# Nanobody Variants Against Biphenyl 2,3-Dioxygenase from *Nocardia*

Target, biphenyl 2,3-dioxygenase from *Nocardia* (possibly one domain of it): MLFASAALLLAGCSSAPTPDAVIRVDQVRFAPSEVRIPVGGTVEWRFEDGGLLHEVHADGVFDSGVHGDSTYRFSFPAPGDIEYRCSIHPYMSGIVHFG

Starting nanobody, the first "current lead", numbered sequentially along the chain: EVQLVESGGGLVQPGGSLRLSCTASGMVFGINEMGWYRQAPGNQRELAATIISDGRTLYADSVKGRFTISRDKNTVYLQMNSLKPEDTAVYYCHLLILRGAGDYEQYWGQGTQVTVSS

Every structure and every binding effect described here was computed, not measured in a laboratory.

## L96A

The first variant carried a mutation in CDR3, the longest of the nanobody's binding loops. In the starting design, the binder's L96 made only light contact with V28 and H89 of the target. Alanine keeps the nonpolar character but removes most of the side chain.

L96A was predicted to be harmful, so L96 stayed. The model gave no dependable placement for this variant, and A96's contacts cannot be described. A likely reason is that alanine was too small to fill the space leucine had occupied.

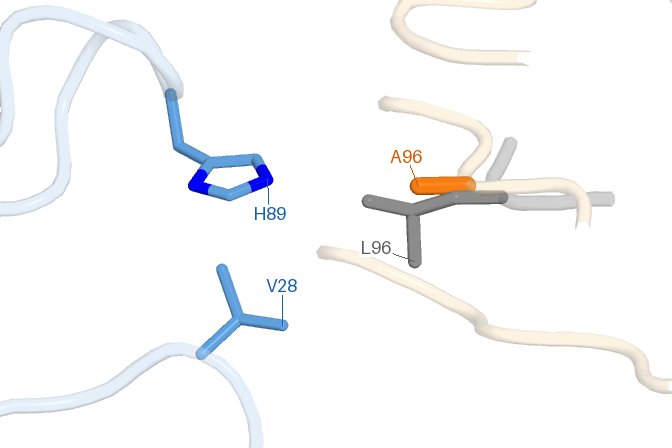
Close-up of L96A, with the old side chain in gray, the new one in orange and target residues V28 and H89 in blue. Only one of the repeated predictions is pictured each time, with dashes for its possible hydrogen bonds; the discussion ignores those that don't recur across predictions.

## L98R

Further along CDR3, the binder's L98 packed against the target's Y91. The mutation L98R replaced a nonpolar side chain with a longer, positively charged one.

The prediction was again harmful, and the current lead did not change. R98 still lay against Y91, but elsewhere the binder's H94 and W108 lost their packing on L52 of the target. Placing a charge where a greasy side chain had met an aromatic ring may have carried a cost, although the contact at position 98 itself survived.

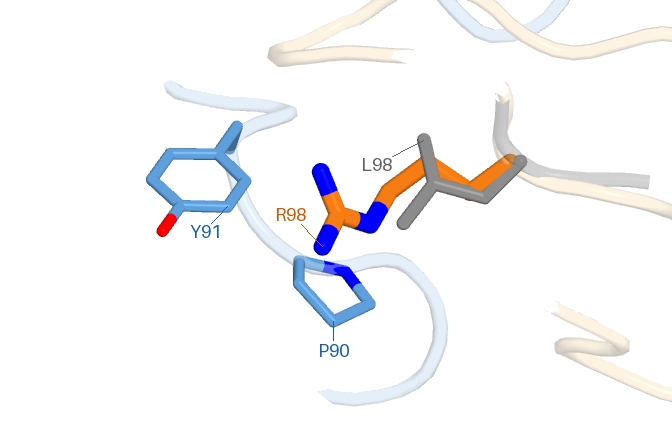
Close-up of L98R, with target residues P90 and Y91.

## I52S

The next mutation was in CDR2, where the binder's I52 packed against the target's I88, one nonpolar side chain on another. Serine is smaller and polar.

I52S was predicted to be very harmful and was not kept. No trustworthy pose emerged, so there are no new contacts to report. The probable cause is the loss of nonpolar surface opposite I88, which a short hydroxyl-bearing side chain cannot replace.

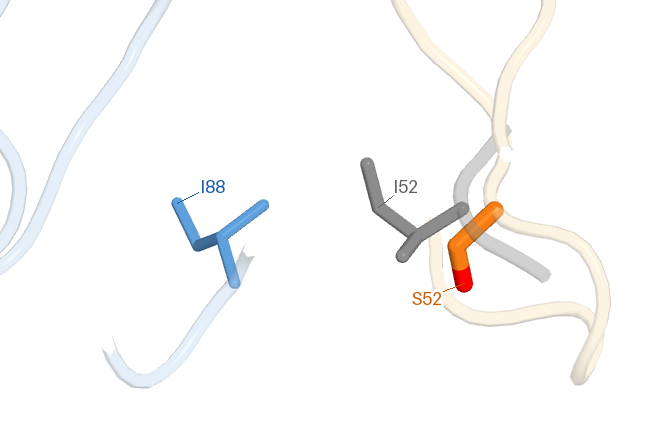
Close-up of I52S, with the variant laid onto the earlier design's pose and target residue I88 shown.

## R56Q

Also in CDR2, the side chain of the binder's R56 hydrogen-bonded to the backbone of S87 in the target. Glutamine can form hydrogen bonds too, but it is shorter and carries no charge.

This variant was predicted to be very harmful, and R56 was retained. The model could not place it reliably, so whether Q56 kept any bond to S87 is unknown. The shorter reach, the missing charge, or both may be to blame.

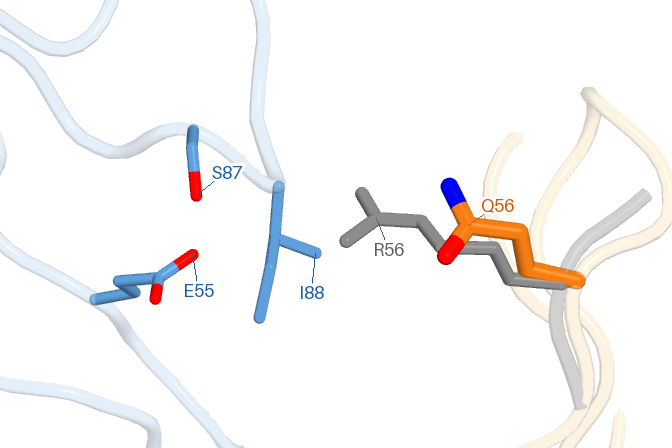
Close-up of R56Q, with the variant laid onto the earlier design's pose and target residues E55, S87 and I88 shown.

## L58F

At the end of CDR2, the binder's L58 packed against the target's L53. Phenylalanine is also nonpolar, but larger and aromatic.

L58F was predicted to be helpful and became the current lead. F58 packed against V66 and I88 as well as L53. Other contacts were rearranged: the binder's Y37 gained a side-chain hydrogen bond to the backbone of L52 but no longer packed on that residue, and H94 and W108 also lost their packing there. The broader nonpolar contact around F58 probably outweighed those losses.

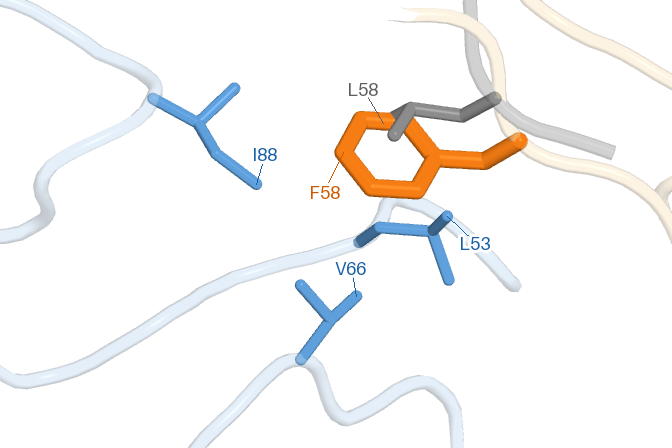
Close-up of L58F, with target residues L53, V66 and I88.

## N32L

With F58 in place, the next mutation fell in CDR1. The binder's N32 made light contact with I88, H89 and P90 of the target. Leucine is similar in size but nonpolar.

The variant was predicted to be harmful, leaving L58F as the current lead. L32 kept only a slight touch on P90. The binder's H94 regained packing on L52, but Y37 lost its hydrogen bond to the L52 backbone and L96 lost its packing on V28. Removing asparagine's polar group may have suited this spot poorly, though the shifts elsewhere make the cause hard to isolate.

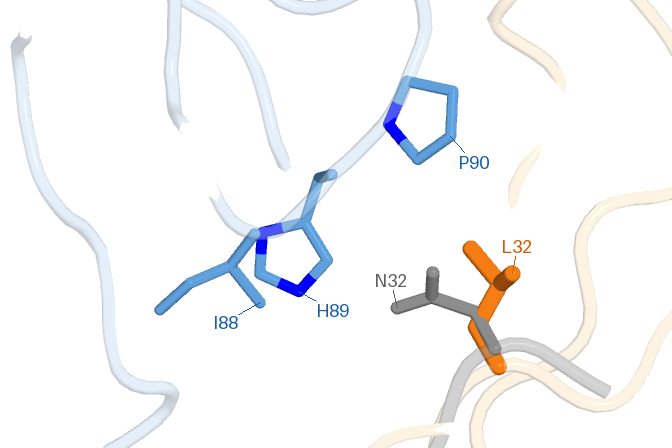
Close-up of N32L, with target residues I88, H89 and P90.

## L96F

Position 96 came up again, now in the L58F background, where the binder's L96 packed against the target's V28. Phenylalanine offers a larger nonpolar surface.

Here the prediction was very harmful, and leucine was kept. F96 actually packed on more of the target, reaching both V28 and H89. The price appeared at neighboring positions: Y37 lost its hydrogen bond to the L52 backbone, A101 its packing on Y91, and Y104 its packing on H89. The added bulk may have pushed these residues out of place.

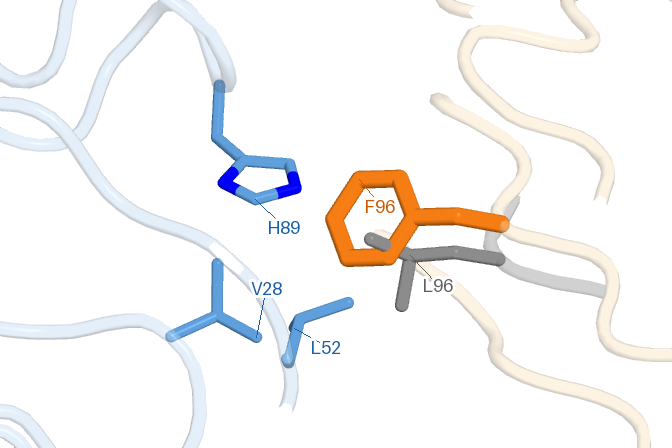
Close-up of L96F, with target residues V28, L52 and H89.

## R56K

The binder's R56 was still hydrogen-bonded to the backbone of S87 on the target. Lysine preserves the positive charge but has a different, simpler head group.

R56K was predicted to be harmful, and the current lead stood. K56 formed no lasting contact with the target. H94 and Q106 gained packing on L52, while Y37 lost its hydrogen bond to that residue's backbone. Charge alone, it seems, did not substitute for arginine, whose head group can form several hydrogen bonds at once.

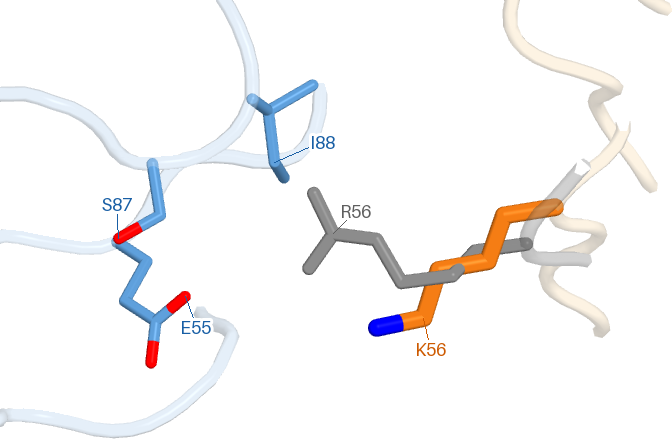
Close-up of R56K, with target residues E55, S87 and I88.

## Q106H

Near the end of CDR3, the binder's Q106 lightly touched the target's L52. Histidine exchanges a flexible polar chain for a compact ring.

Q106H was predicted to be helpful, so the current lead became L58F/Q106H. The local change was small: H106 lightly touched V28 as well as L52. Nearby, the binder's L96 moved its packing from V28 to L52. These modest differences do not clearly explain the gain.

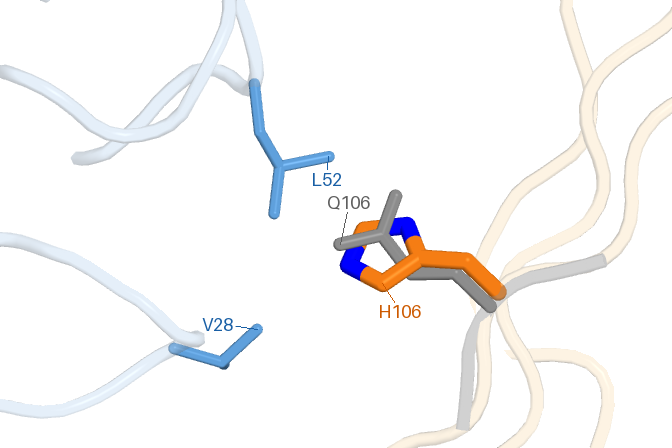
Close-up of Q106H, with target residues V28 and L52.

## G102Y

The binder's G102, in CDR3, lightly touched R29 and Y91 of the target. Tyrosine adds a large aromatic side chain where there had been none.

This was predicted to be harmful and was not carried forward. Y102 packed against Y91, and its backbone hydrogen-bonded to R29, yet the salt bridge between the binder's R56 and the target's E55, present in the current lead, was gone. Local contacts increased without improving the prediction, perhaps because the bulk disturbed the rest of the interface.

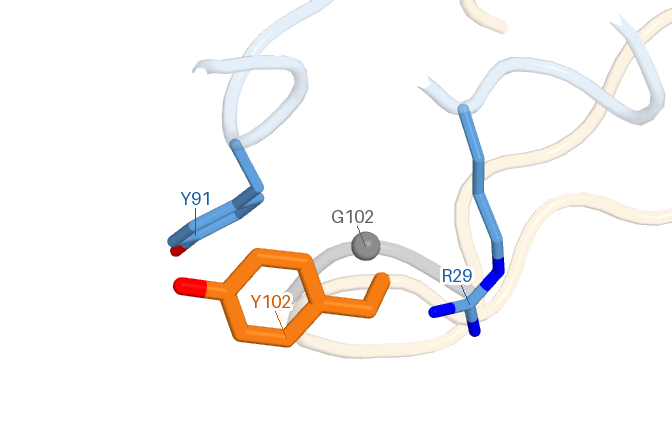
Close-up of G102Y, with target residues R29 and Y91.

## N32L on the Newer Lead

The CDR1 mutation N32L was modeled again, this time with both F58 and H106 present. As before, the binder's N32 lightly touched I88, H89 and P90.

It was predicted to be very harmful, and N32 remained. L32 now packed firmly against P90, but the salt bridge between the binder's R56 and the target's E55 was lost. Better nonpolar contact at position 32 therefore did not rescue the variant; the loss of a charged pair elsewhere may have mattered more.

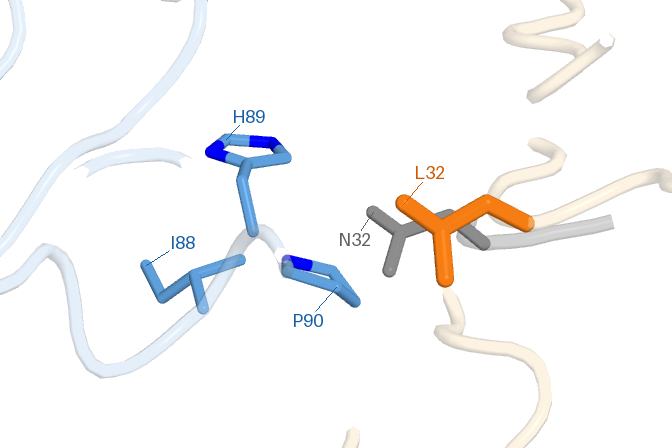
Close-up of N32L on the newer lead, with target residues I88, H89 and P90.

## G102D

Back in CDR3, the binder's G102 still lightly touched R29 and Y91. Aspartate brings a negative charge close to the target's positively charged R29, a pairing that looks attractive on paper.

The prediction was harmful, and glycine stayed. D102 touched the same two residues just as lightly, with no salt bridge to R29. The contacts do not account for the result; one possibility is that the loop relies on glycine's unusual flexibility.

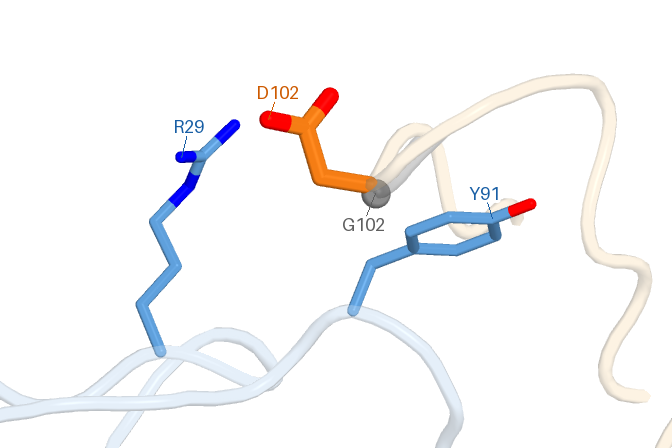
Close-up of G102D, with target residues R29 and Y91.

## L96V

In the current lead, the binder's L96 packed against the target's L52. Valine is nonpolar as well, but shorter.

Even this conservative mutation was predicted to be very harmful, so it was dropped. The nanobody settled in a different pose, with V96 only grazing I88. The shorter side chain may have been unable to hold the contact with L52.

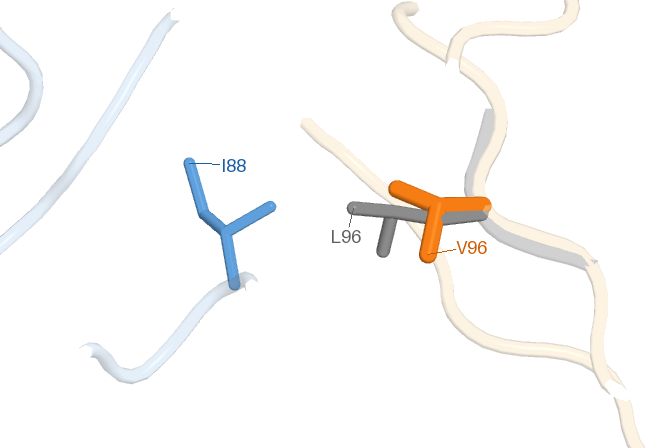
Close-up of L96V, with the old binder laid onto the new pose and target residue I88 shown.

## G102L

A third mutation at G102, which lightly touched the target's R29 and Y91, introduced leucine: nonpolar, uncharged and smaller than tyrosine.

G102L was predicted to be harmful, leaving the current lead intact. L102 packed against R29 and Y91, and its backbone hydrogen-bonded to R29. Once more, added contacts at this position brought no predicted benefit, which fits the idea that any side chain here is a burden on the loop.

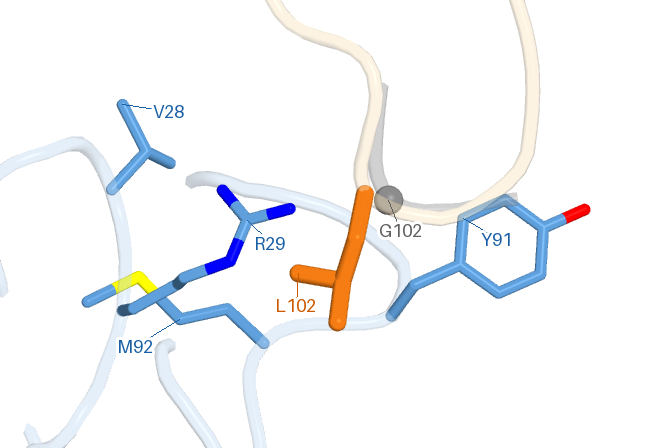
Close-up of G102L, with target residues V28, R29, Y91 and M92.

## L96W

The binder's L96, packed against the target's L52, was next replaced by tryptophan, the largest of the natural side chains.

The variant was predicted to be very harmful and was set aside. The model offered no reliable arrangement, so W96's contacts are unknown. Excess size is the likeliest explanation.

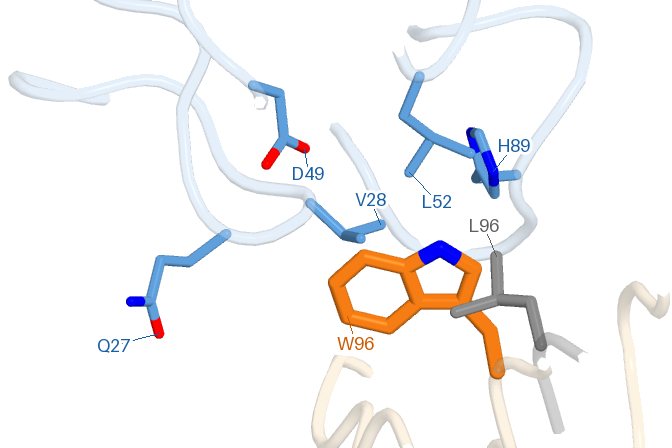
Close-up of L96W, with target residues Q27, V28, D49, L52 and H89.

## Y104L

The binder's Y104, in CDR3, packed against V28 and H89 of the target, and its side chain hydrogen-bonded to the backbone of P90. Leucine can pack, but it has neither a ring nor a hydroxyl.

Y104L was predicted to be very harmful, and Y104 was kept. With no dependable pose, its new contacts cannot be read. Losing the aromatic surface is a plausible cause.

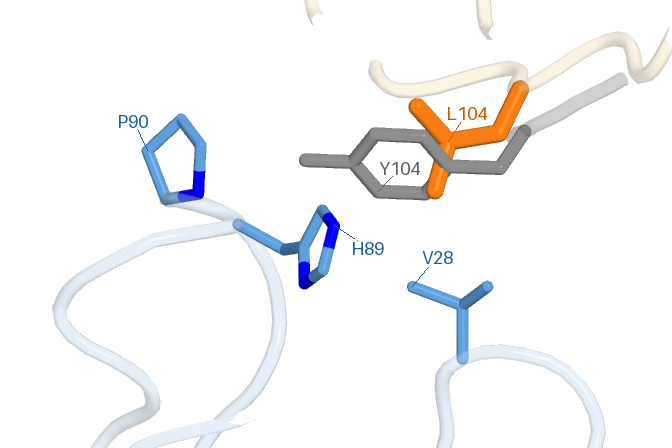
Close-up of Y104L, with target residues V28, H89 and P90.

## Y104W

The same tyrosine, with the same packing on V28 and H89 and the same bond to the P90 backbone, was then exchanged for tryptophan, which is aromatic but larger and has no hydroxyl.

Y104W was predicted to be harmless, about level with the current lead, and was not carried forward. W104 packed against V28, H89 and P90 but lacked the hydrogen bond. Its wide aromatic surface may have compensated.

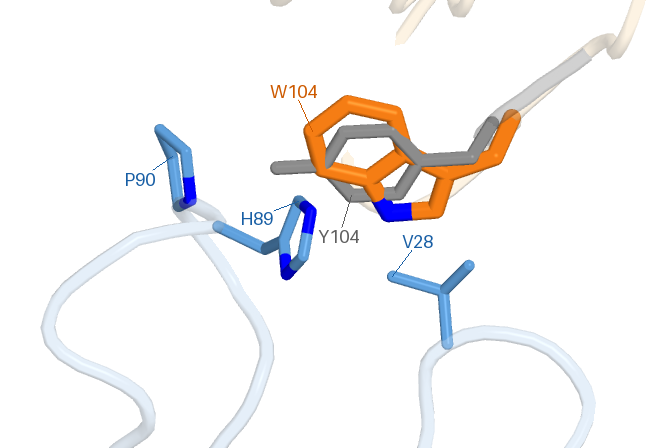
Close-up of Y104W, with target residues V28, H89 and P90.

## R56S

In the current lead, the binder's R56 formed a salt bridge with the target's E55 and a side-chain hydrogen bond to the backbone of S87. Serine is short and uncharged.

R56S was predicted to be very harmful, so arginine remained. The nanobody shifted to another pose, in which S56 only brushed G50. Serine probably could not replace either the charge or the reach of arginine.

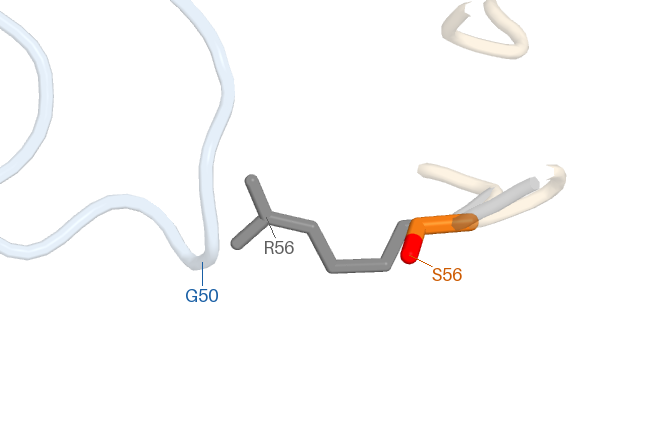
Close-up of R56S, with the old binder laid onto the new pose and target residue G50 shown.

## The Final Design

The best design overall was L58F/Q106H, predicted to be a far stronger binder than the start, with moderate confidence in its modeled interface.

Final nanobody: EVQLVESGGGLVQPGGSLRLSCTASGMVFGINEMGWYRQAPGNQRELAATIISDGRTFYADSVKGRFTISRDKNTVYLQMNSLKPEDTAVYYCHLLILRGAGDYEHYWGQGTQVTVSS

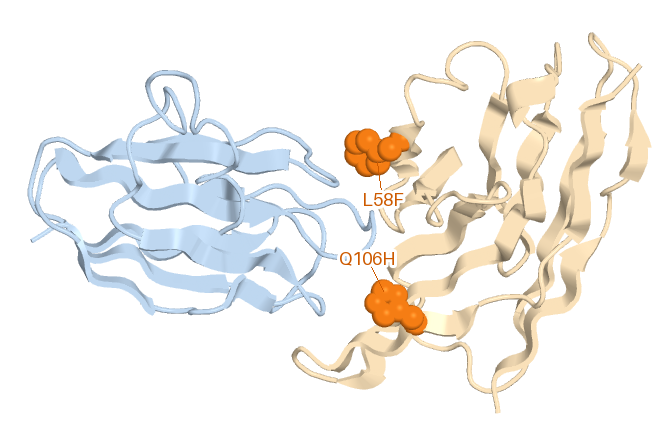
The whole final complex, with the target in pale blue, the binder in pale orange and the side chains that differ from the start as orange spheres.

## What This Target Wants from a Binder

The predictions favor a nonpolar core with a few well-placed polar contacts. In CDR2, position 52 should be nonpolar to meet the target's I88, and serine should be avoided. Position 58 favors a large aromatic side chain near L53 and V66. Position 56 favors arginine, facing E55 and the backbone of S87: glutamine, lysine and serine all did worse, so neither charge nor hydrogen-bonding ability was enough alone.

In CDR3, position 96 favors leucine; alanine and valine were apparently too small, phenylalanine and tryptophan too large. Position 98 favors a nonpolar side chain against Y91 over arginine. Position 102 favors glycine, since tyrosine, aspartate and leucine were all harmful despite some added contacts. Position 104 needs an aromatic ring against V28 and H89; tyrosine and tryptophan were nearly equal, so the hydrogen bond to P90 seems dispensable. Histidine is preferred to glutamine at position 106, for reasons the contacts leave open.

In CDR1, asparagine is favored over leucine at position 32. E33, which hydrogen-bonds to H89 in the final model, was never varied, so its importance remains untested. The broader lesson is that extra contact at one position is no guarantee of a better design: several variants gained it locally while losing contacts elsewhere.